# Changing an antibody Fv against a HindI endonuclease subunit-like protein

The target is the type I restriction enzyme HindI endonuclease subunit-like C-terminal domain-containing protein from Eubacteriales.

Target sequence (residues cited without a prefix): MLPETKVHQSQMELTYEEKAFFDVLTADPEVIKSMESDILIKIAKELAKTIRDNLSHAWHEKAQTQAKMRKEIKRLLRKYDYPPNKSEKAIQQVLEQARLQCIYNKSLVAK

Starting Fv (heavy chain H: and light chain L:, each numbered sequentially): VH: QVQLQQSGAELARPGASVKLSCKATGYTSDDDYLQWVKQRPGQGMEWIGAILPSLGIARYTQKFKGKATLTADKSSSTAFMQLRSLASEDSAVYYCARRSLTRKSHQLDYWGQGTTLTVSS VL: QAVVTQESALTTSPGETVTLTCRSSTGAVTDRRNANWVQEKPDHLFTGLIGGKGKRSPGVPARFSGSLIGDKAALTITGAQTEDEAIYFCALYVSNTTVFGGGTKLTVL

Structure prediction before any mutation:
């Protein structure tokens, strides 16, 4: 969920997937102190797009595909100057969130 | 070389609205992050707010919520600030300042020449 | 509302080291990435000196550096020169906004 006072303007709605990534990015309060909320929203949207564009049936089970995904996430965080000392944990949590979203989406499509 | 060209001086009556512009020339960056600053004689600098044009998201200091509205037109590389319900306190020089997100180590590194707004009855 | 406080004026001499400080009413400045320094010279000539990472902007002389000293952000000019006579503004990122200090008038005699 967005920090209480920083993005309450709601000029841009986040999808469920984007919101989940935003919550991952902002889990550490020190990140919120260092980065503007609109930039964090932009990162969350680009993460959702990157995950969606690289979605495959079992990407989370294939070492080469996971390595590519990790590299893309790392590149994106670096592009927007996400705090370097917080990045490794954030990458791990983004990958886990992406795995959960892949499983959820697969369940919906199978119906 | 990036240059920020702001619109010309404005003379307005109390209660009116004005729309100031800030156009980037010579700039080809992927994203622009544009900030607006007010300077009155003897009052220093006040940060009004910022807009991220790629998302259309604007942020404001509390003092300027309801006073200023920031918009941007990506296709023309132009950002706008509308000031409403003008009063004598709004007489100032207004600057835009730009940061490229892909060169994130620099904030407020490109400044416009300023637009003078005079509010008089 | 956050208030950012700077020295109103400082005087130095060519070749000396001078430090300008910048503090927030809301608490300590703990991350130099939140502090930006801007120079104003006559005729409203604004130049960004130190950006959000504490790095010098392109073309800014090496004598300018940004740091944290205690609970404040600091701008140090090592070996001040006469052309450094200017007004220096600090801008701090606080509570999803940016707040300018009142500016420090630096005189170099």
């Amino acid at each position: 969920m967005l920090p209480e006072t920083k993005v309450h303007q709601s000029q841009m709605e986040l999808t469920y997937e984007e919101k989940a990534f935003f919550d991952v990015l902002t889990a550490d309060p020190e990140v919120i102190k260092s980065m503007e909320s609109d930039i964090l929203i932009k990162i969350a949207k680009e993460l959702a797009k990157t995950i969606r564009d690289n979605l495959s049936h079992a990407w989370h089970e294939k070492a080469q595909t996971q390595a590519k995904m990790r590299k893309e996430i790392k590149r994106l965080l670096r592009k927007y100057d996400y705090p370097p000392n917080k990045s490794e944990k954030a990458i791990q949590q983004v990958l886990e969130q992406a795995r959960l979203q892949c499983i959820y989406n697969k369940s919906l499509v199978a119906k | 070389q990036v240059q920020l060209q702001q619109s010309g001086a404005e003379l307005a009556r109390p209660g009116a609205s004005v729309k100031l512009s800030c156009k980037a020339t010579g700039y080809t960056s992927d994203d622009d992050y544009l900030q607006w600053v007010k300077q009155r004689p003897g009052q220093g600098m006040e940060w009004i707010g910022a807009i991220l044009p790629s998302l259309g998201i604007a942020r404001y200091t509390q003092k300027f919520k309801g006073k200023a509205t920031l918009t941007a037109d990506k296709s023309s590389s132009t950002a706008f600030m509308q000031l409403r319900s003008l009063a004598s306190e709004d007489s100032a020089v207004y600057y835009c300042a730009r940061r490229s997100l892909t060169r994130k180590s620099h904030q407020l590194d490109y400044w416009g020449q300023g637009t003078t707004l005079t509010v008089s009855s | 509302q956050a208030v950012v406080t700077q020295e109103s004026a400082l005087t130095t001499s060519p070749g000396e080291t001078v430090t300008l400080t910048c503090r927030s009413s809301t608490g300590a400045v703990t991350d130099r990435r939140n502090a930006n320094w801007v120079q104003e010279k006559p005729d409203h000539l604004f130049t960004g000196l130190i950006g959000g990472k504490g790095k010098r902007s392109p073309g800014v002389p090496a004598r300018f550096s940004g740091s944290l000293i205690g609970d404040k952000a600091a701008l140090t000019i090592t070996g001040a020169q006469t052309e450094d006579e200017a007004i220096y503004f600090c801008a701090l990122y606080v509570s999803n906004t940016t707040v300018f200090g009142g500016g420090t008038k630096l005189t170099v005699l």

All structures and binding effects here come from computation, and none is an experimental measurement.

## Round 1: H:Leu52→Arg and L:Asp31→Glu

After these two changes, the binder is predicted to bind more loosely, so the start remains the parent sequence. H:Leu52, in CDR-H2, rests against Asp38 and Lys42, while L:Asp31, in CDR-L1, only grazes Ser34. The variant cannot be placed reliably on the target. Arginine could in principle pair with Asp38, but it may be too long for this spot or be repelled by Lys42.

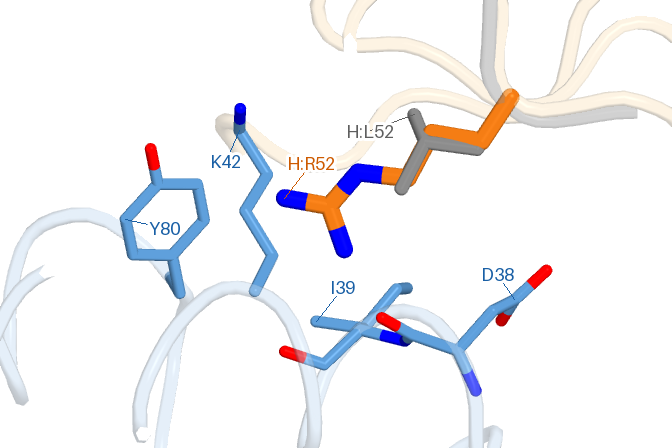
H:Leu52→Arg near Asp38 and Lys42, with the old side chain gray, the new one orange and target residues blue. Only one of the repeated predictions is pictured each time, with dashes for its possible hydrogen bonds; the description keeps to bonds found in a majority of the models.

## Round 2: H:Tyr33→Lys and H:Leu101→Met

This variant is modelled as on par with the parent sequence, which stays in place. In CDR-H1, H:Tyr33 lies against Asp38 and hydrogen-bonds to it, whereas lysine forms salt bridges with both Glu36 and Asp38. In CDR-H3, methionine keeps leucine's contact with Ile39. The binder also shifts on the target. The new charge pairs may only repay the cost of shedding water and losing the ring's packing.

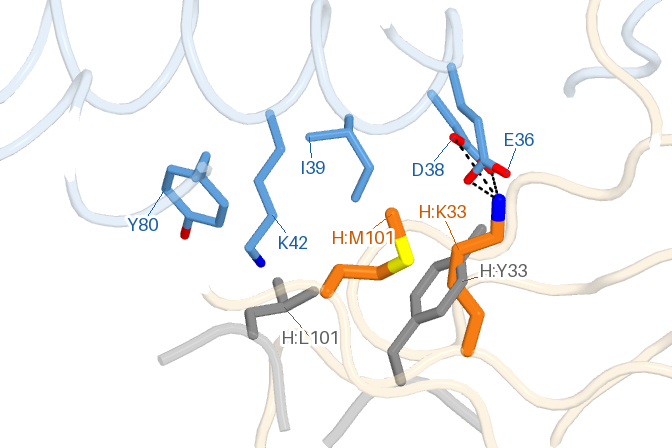
H:Tyr33→Lys and H:Leu101→Met beside Glu36, Asp38 and Ile39.

## Round 3: H:Arg99→Gln and L:Arg33→Ser

Consider replacing both arginines: predicted affinity falls far below that of the parent sequence. H:Arg99, in CDR-H3, forms a salt bridge with Glu36. L:Arg33, in CDR-L1, forms one with Asp81 and also hydrogen-bonds to its backbone. No dependable pose emerges for the variant, plausibly because two target carboxylates lose a positive partner at once.

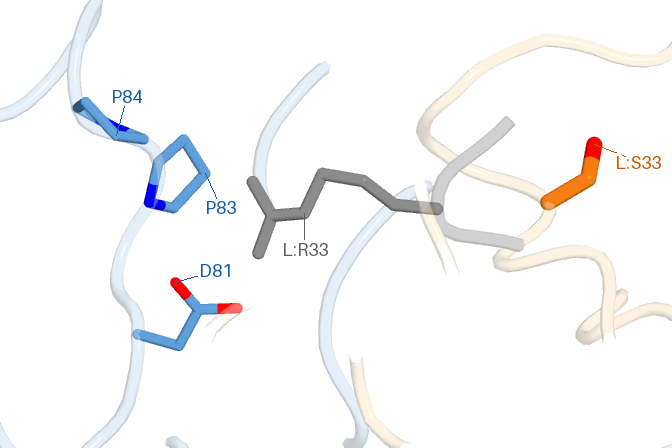
L:Arg33→Ser with Asp81, Pro83 and Pro84.

## Round 4: H:Asp31→Glu, H:Ser54→Lys and H:Lys104→Trp

After these three changes, expected binding is much weaker. Lys42 is held by a salt bridge from H:Asp31 in CDR-H1 and a hydrogen bond from H:Ser54 in CDR-H2. H:Lys104, in CDR-H3, has no lasting contact. The new arrangement is uncertain. A lysine facing Lys42 is a natural suspect, though the longer acid or bulky tryptophan could also contribute.

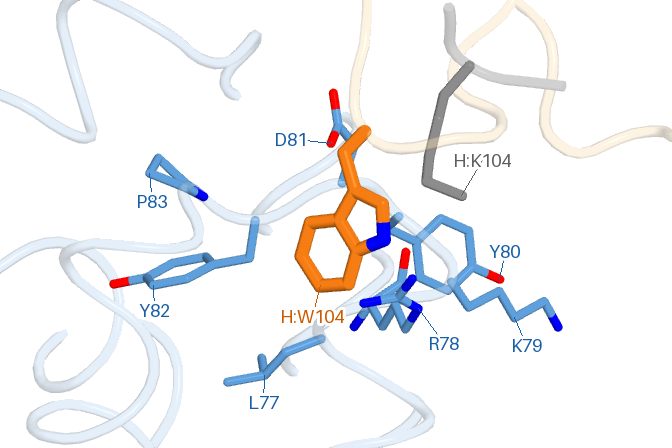
H:Lys104→Trp and the target stretch from Leu77 to Pro83.

## Round 5: H:Leu52→Phe and H:Gly56→Met

This CDR-H2 pair is computed to bind more loosely than the parent sequence. Phenylalanine puts a rigid ring where leucine fits against Asp38 and Lys42, and methionine replaces a glycine with no steady hold on the target. Without a trustworthy pose, crowding by the ring and a distorted loop both remain possible explanations.

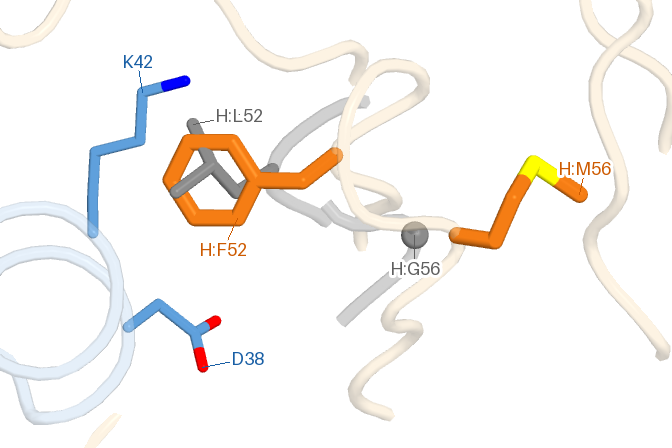
H:Leu52→Phe and H:Gly56→Met with Asp38 and Lys42.

## Round 6: H:Leu55→Val, H:Leu101→Ile and L:Asn34→Gln

Consider these three changes together. Predicted affinity rises, and the variant becomes the parent sequence.

In CDR-H2, the shorter H:Val55 gives up Met12 but stays against Lys42 and Lys45. H:Ile101 keeps Ile39 and now also reaches Lys42 and Tyr80. In CDR-L1, L:Gln34 brushes only Lys33, where asparagine brushes Ser34 too, and L:Asp31 settles against Ser34. Isoleucine's branching may better fit the surface formed by Ile39, the Tyr80 ring and the hydrocarbon stem of Lys42, but its contribution is not isolated.

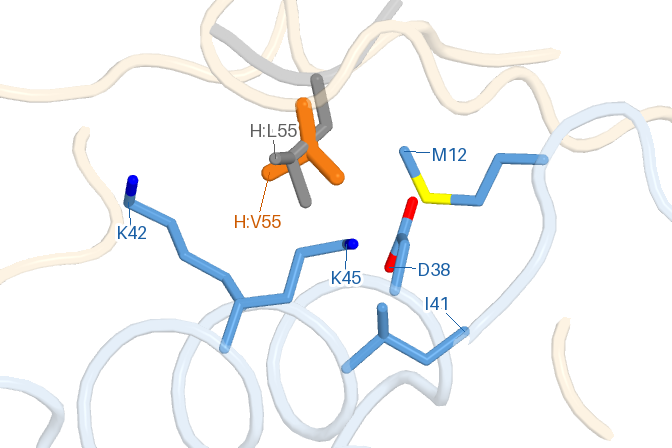
H:Leu55→Val among Met12, Ile41, Lys42 and Lys45.

## Round 7: H:Asp31→Arg, L:Asp31→Asn and L:Tyr93→Phe

After this trio, the binder is predicted to bind far more loosely, and its position is unresolved. Arginine reverses the charge that pairs H:Asp31 with Lys42, which probably outweighs any relief of repulsion from nearby Glu46. In CDR-L3, L:Tyr93 lies against Lys33, Met35 and Glu36, and phenylalanine lacks the hydroxyl for its hydrogen bond to the Met35 backbone. The effect of neutralizing L:Asp31 beside Ser34 is unclear.

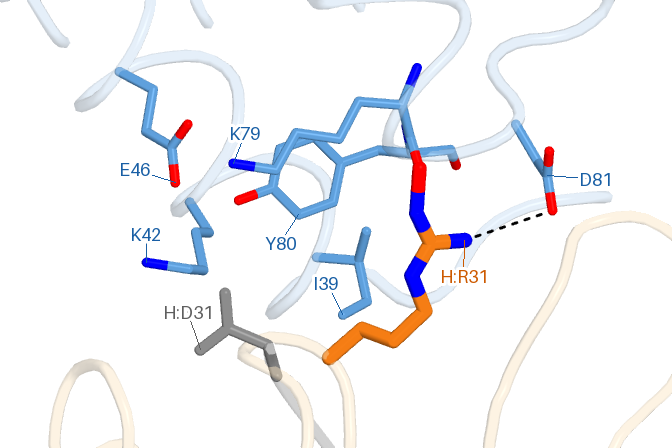
H:Asp31→Arg near Lys42, Glu46, Lys79 and Tyr80.

## Round 8: H:Asp30→Gly and H:Tyr33→Glu

This CDR-H1 pair is modelled as binding tighter than the parent sequence, and both changes are carried forward.

H:Asp30 has no stable contact, but the glycine's backbone hydrogen-bonds to Lys42. H:Glu33 loses tyrosine's packing against Glu36 and Asp38 and its hydrogen bond to Asp38, leaving two negative charges close together. Elsewhere, H:Leu52 gains contact with Asp38, and H:Arg103 with Asp81. L:Arg33 moves its hydrogen bond from the backbone of Asp81 to that of Ser34, while H:Thr102 leaves Tyr80 and L:Asp31 leaves Ser34.

Glycine may let the loop bend toward Lys42. The glutamate's contacts do not explain the gain, and it could simply be tolerated.

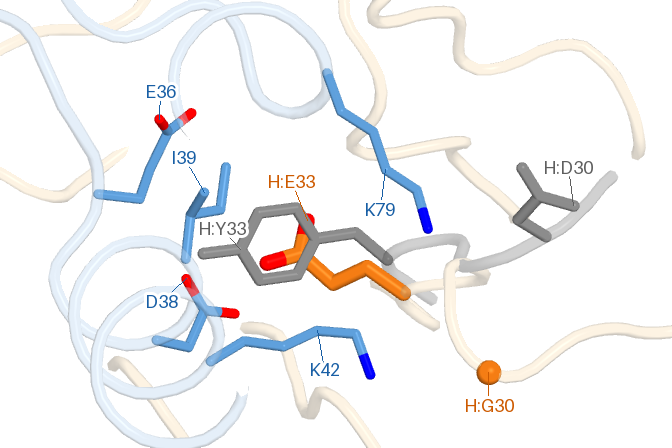
H:Tyr33→Glu and H:Asp30→Gly with Glu36, Asp38 and Lys42.

## Round 9: H:Glu33→Thr, L:Arg33→Asn and L:Tyr93→Leu

Consider this set against the parent sequence: expected affinity is lower. Threonine removes the like charge beside Asp38 and scarcely reaches it. L:Arg33 bonds to the Ser34 backbone and pairs with Glu36, and asparagine does neither. L:Leu93 still meets Glu36 but loses Ser34 and the hydrogen bond to Met35, although L:Arg32 picks up contact with Ser34. The light-chain losses seem to outweigh any easing of repulsion.

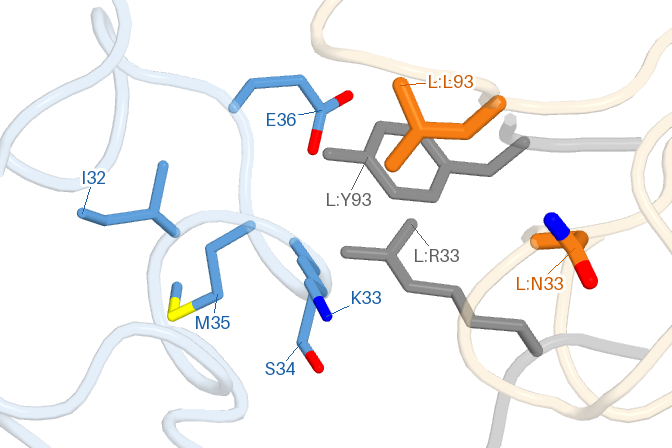
L:Tyr93→Leu and L:Arg33→Asn beside Ser34, Met35 and Glu36.

## Round 10: H:Gly30→Glu and H:Arg59→Tyr

After these changes, computed binding weakens sharply, with no convincing placement of the binder. H:Arg59, in CDR-H2, lies across Glu36 and Asp38 and forms a salt bridge with the latter, which tyrosine cannot do. Glutamate may also disturb the backbone bond from H:Gly30 to Lys42. Both changes make the binder more negative, probably a poor match for this acidic patch.

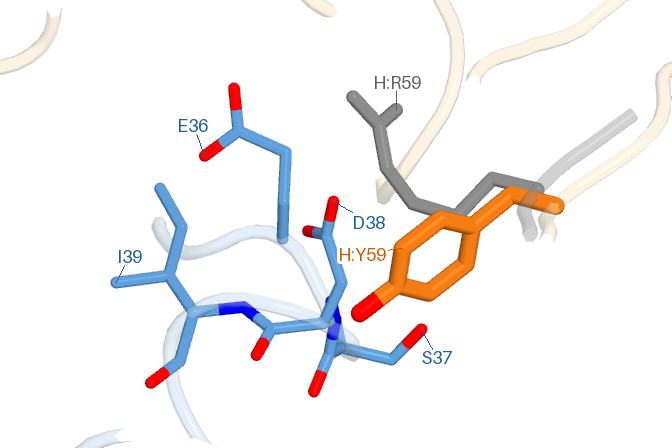
H:Arg59→Tyr near Glu36, Ser37 and Asp38.

## Round 11: H:Gly30→Leu and H:Asp31→Ser

The prediction for this pair is much looser binding than the parent sequence. There, H:Asp31 bridges Lys42 and Lys79, and it also touches and hydrogen-bonds to Tyr80. Serine is too short and uncharged to do all of that, and leucine may restrict the neighboring backbone that reaches Lys42. These are inferences, since the variant's pose is unreliable.

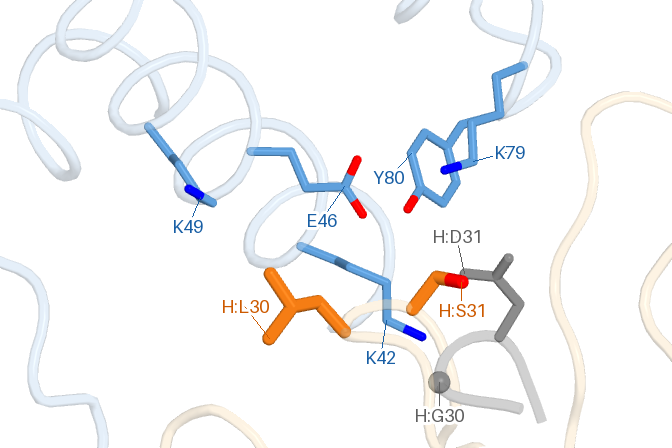
H:Asp31→Ser and H:Gly30→Leu with Lys42, Lys79 and Tyr80.

## Round 12: L:Arg33→Asn and L:Tyr93→Lys

Consider these two light-chain changes: predicted affinity drops steeply. The original side chains both engage Glu36 and hydrogen-bond to the target backbone, arginine at Ser34 and tyrosine at Met35. Lysine might offer Glu36 a replacement charge, yet no clear binding mode appears. This suggests that the patch needs shape and backbone bonding as well as charge.

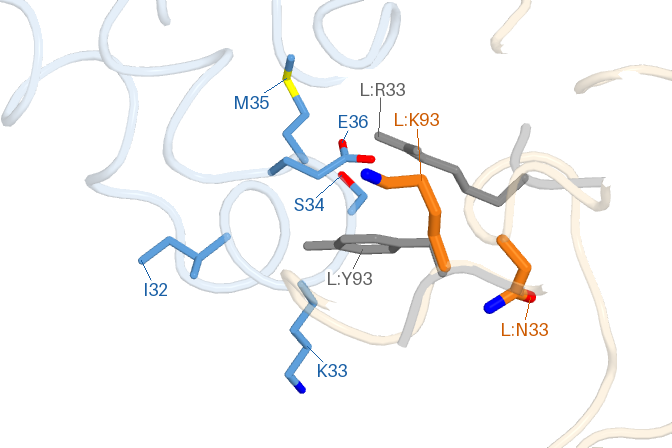
L:Tyr93→Lys and L:Arg33→Asn along the target from Ile32 to Glu36.

## Round 13: H:Arg59→Asn and L:Tyr93→Arg

After this pair, the binder is expected to bind far more weakly. H:Asn59 offers Asp38 a hydrogen bond in place of arginine's salt bridge and packing. L:Arg93 gains a salt bridge with Glu36 but loses tyrosine's packing and its bond to Met35. The binder shifts, bringing L:Asn96 against Asp38 and taking H:Glu33 away from it. These gains apparently cannot replace the fit of the original side chains.

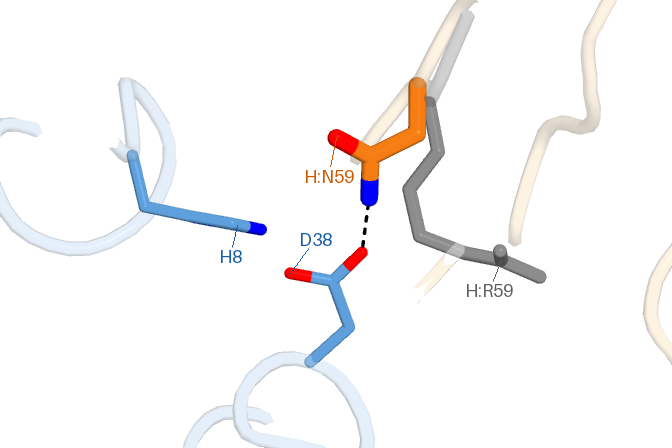
H:Arg59→Asn with His8 and Asp38.

## Round 14: H:Gly30→Phe, H:Ile101→Gly and L:Lys53→Leu

This variant is computed to bind much more loosely than the parent sequence and has no well-defined pose. Glycine removes the H:Ile101 side chain from Ile39, Lys42 and Tyr80. In CDR-L2, leucine cannot keep the salt bridge from L:Lys53 to Asp81. Phenylalanine adds bulk where H:Gly30 approaches Lys42. Any of these could account for the loss.

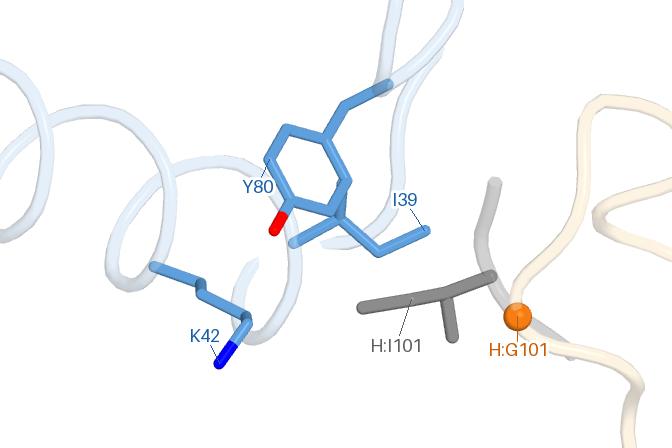
H:Ile101→Gly facing Ile39, Lys42 and Tyr80.

## Round 15: H:Arg99→Asn and L:Arg32→Asn

Consider asparagine at both sites: modelled affinity is greatly lowered. H:Arg99 pairs with Glu36. L:Arg32, in CDR-L1, lies against Asp81 and Pro83, binding both the carboxylate and the backbone of Asp81. The new contacts are uncertain, but asparagine lacks arginine's reach and charge. As in round 3, removing partners from both acids appears costly.

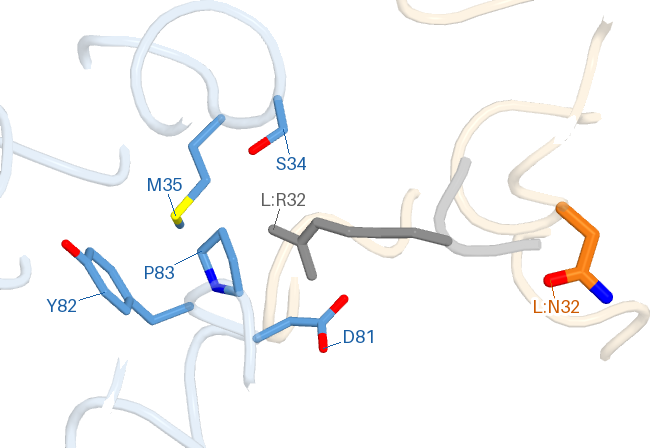
L:Arg32→Asn near Asp81, Tyr82 and Pro83.

## Round 16: H:Ile101→Ala, L:Arg33→Ile and L:Tyr93→Val

After these three changes, predicted binding is far weaker, and the complex cannot be modelled with confidence. Alanine is probably too small to span Ile39, Lys42 and Tyr80. The two nonpolar light-chain replacements cannot hydrogen-bond to the backbone of Ser34 and Met35 or pair with Glu36.

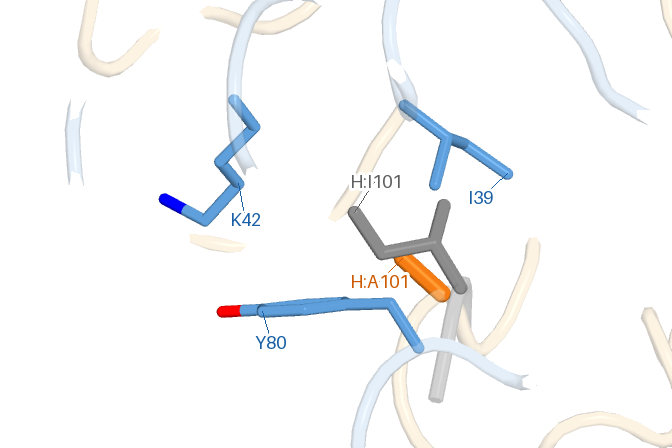
H:Ile101→Ala with Ile39, Lys42 and Tyr80.

## Round 17: H:Asp31→Lys and H:Val55→Thr

This variant is expected to bind much more loosely than the parent sequence, which is retained. Lysine puts a positive charge where aspartate bridges Lys42 and Lys79. Threonine keeps valine's shape but adds a hydroxyl where it rests on Lys42 and Lys45. No reliable pose is available, though the parallel with round 7 makes charge reversal the likelier cause.

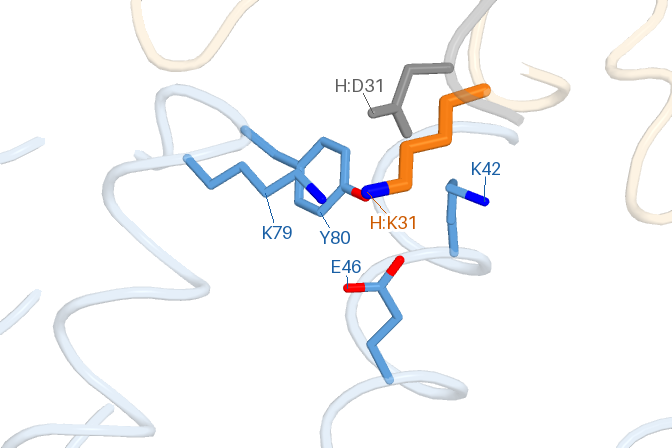
H:Asp31→Lys among Lys42, Glu46, Lys79 and Tyr80.

## The resulting design and what the target wants

The best design comes from round 8 and carries H:Asp30→Gly, H:Tyr33→Glu, H:Leu55→Val, H:Leu101→Ile and L:Asn34→Gln. It is predicted to bind far better than the start, with moderate confidence in the modelled interface.

Final sequence: VH: QVQLQQSGAELARPGASVKLSCKATGYTSGDDELQWVKQRPGQGMEWIGAILPSVGIARYTQKFKGKATLTADKSSSTAFMQLRSLASEDSAVYYCARRSITRKSHQLDYWGQGTTLTVSS VL: QAVVTQESALTTSPGETVTLTCRSSTGAVTDRRQANWVQEKPDHLFTGLIGGKGKRSPGVPARFSGSLIGDKAALTITGAQTEDEAIYFCALYVSNTTVFGGGTKLTVL

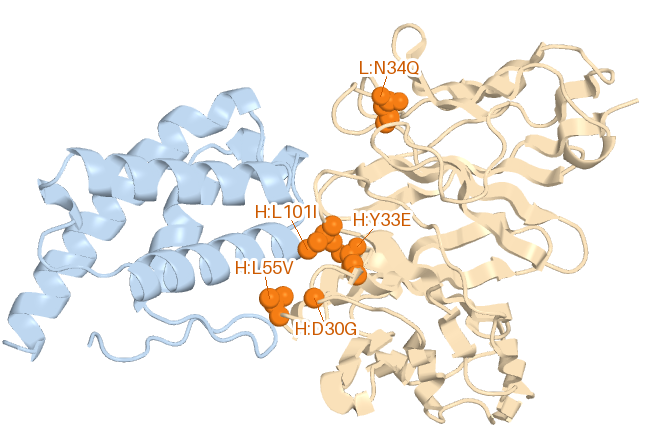
The whole final complex, with the target pale blue, the binder pale orange and side chains that differ from the start as orange spheres.

Every round combines changes, so preferences at single positions are inferred. The predictions favor matching charge patch by patch. Glu36 and Asp38 take arginines, supplied by H:Arg59, H:Arg99 and L:Arg33, while Asp81 takes L:Arg32 and L:Lys53. Lys42 and Lys79 call for the acidic H:Asp31, with H:Ser54 and the backbone of H:Gly30 adding hydrogen bonds to Lys42.

For packing, they favor medium-sized aliphatic side chains: H:Leu52, H:Val55 and H:Ile57 along the helix from Asp38 to Lys45, and H:Ile101 against Ile39, Lys42 and Tyr80. L:Tyr93 supplies both a ring and a hydroxyl at the Met35 loop, next to the hydrogen bonds from L:Asn96 to Ser37.

The predictions argue against replacing H:Asp31 with a positive residue, enlarging H:Gly30 or H:Leu52, shrinking H:Ile101, replacing L:Tyr93 or neutralizing the salt-bridging arginines. They also give little reason to trade good packing for a new salt bridge, since neither variant that does so is predicted to bind tighter.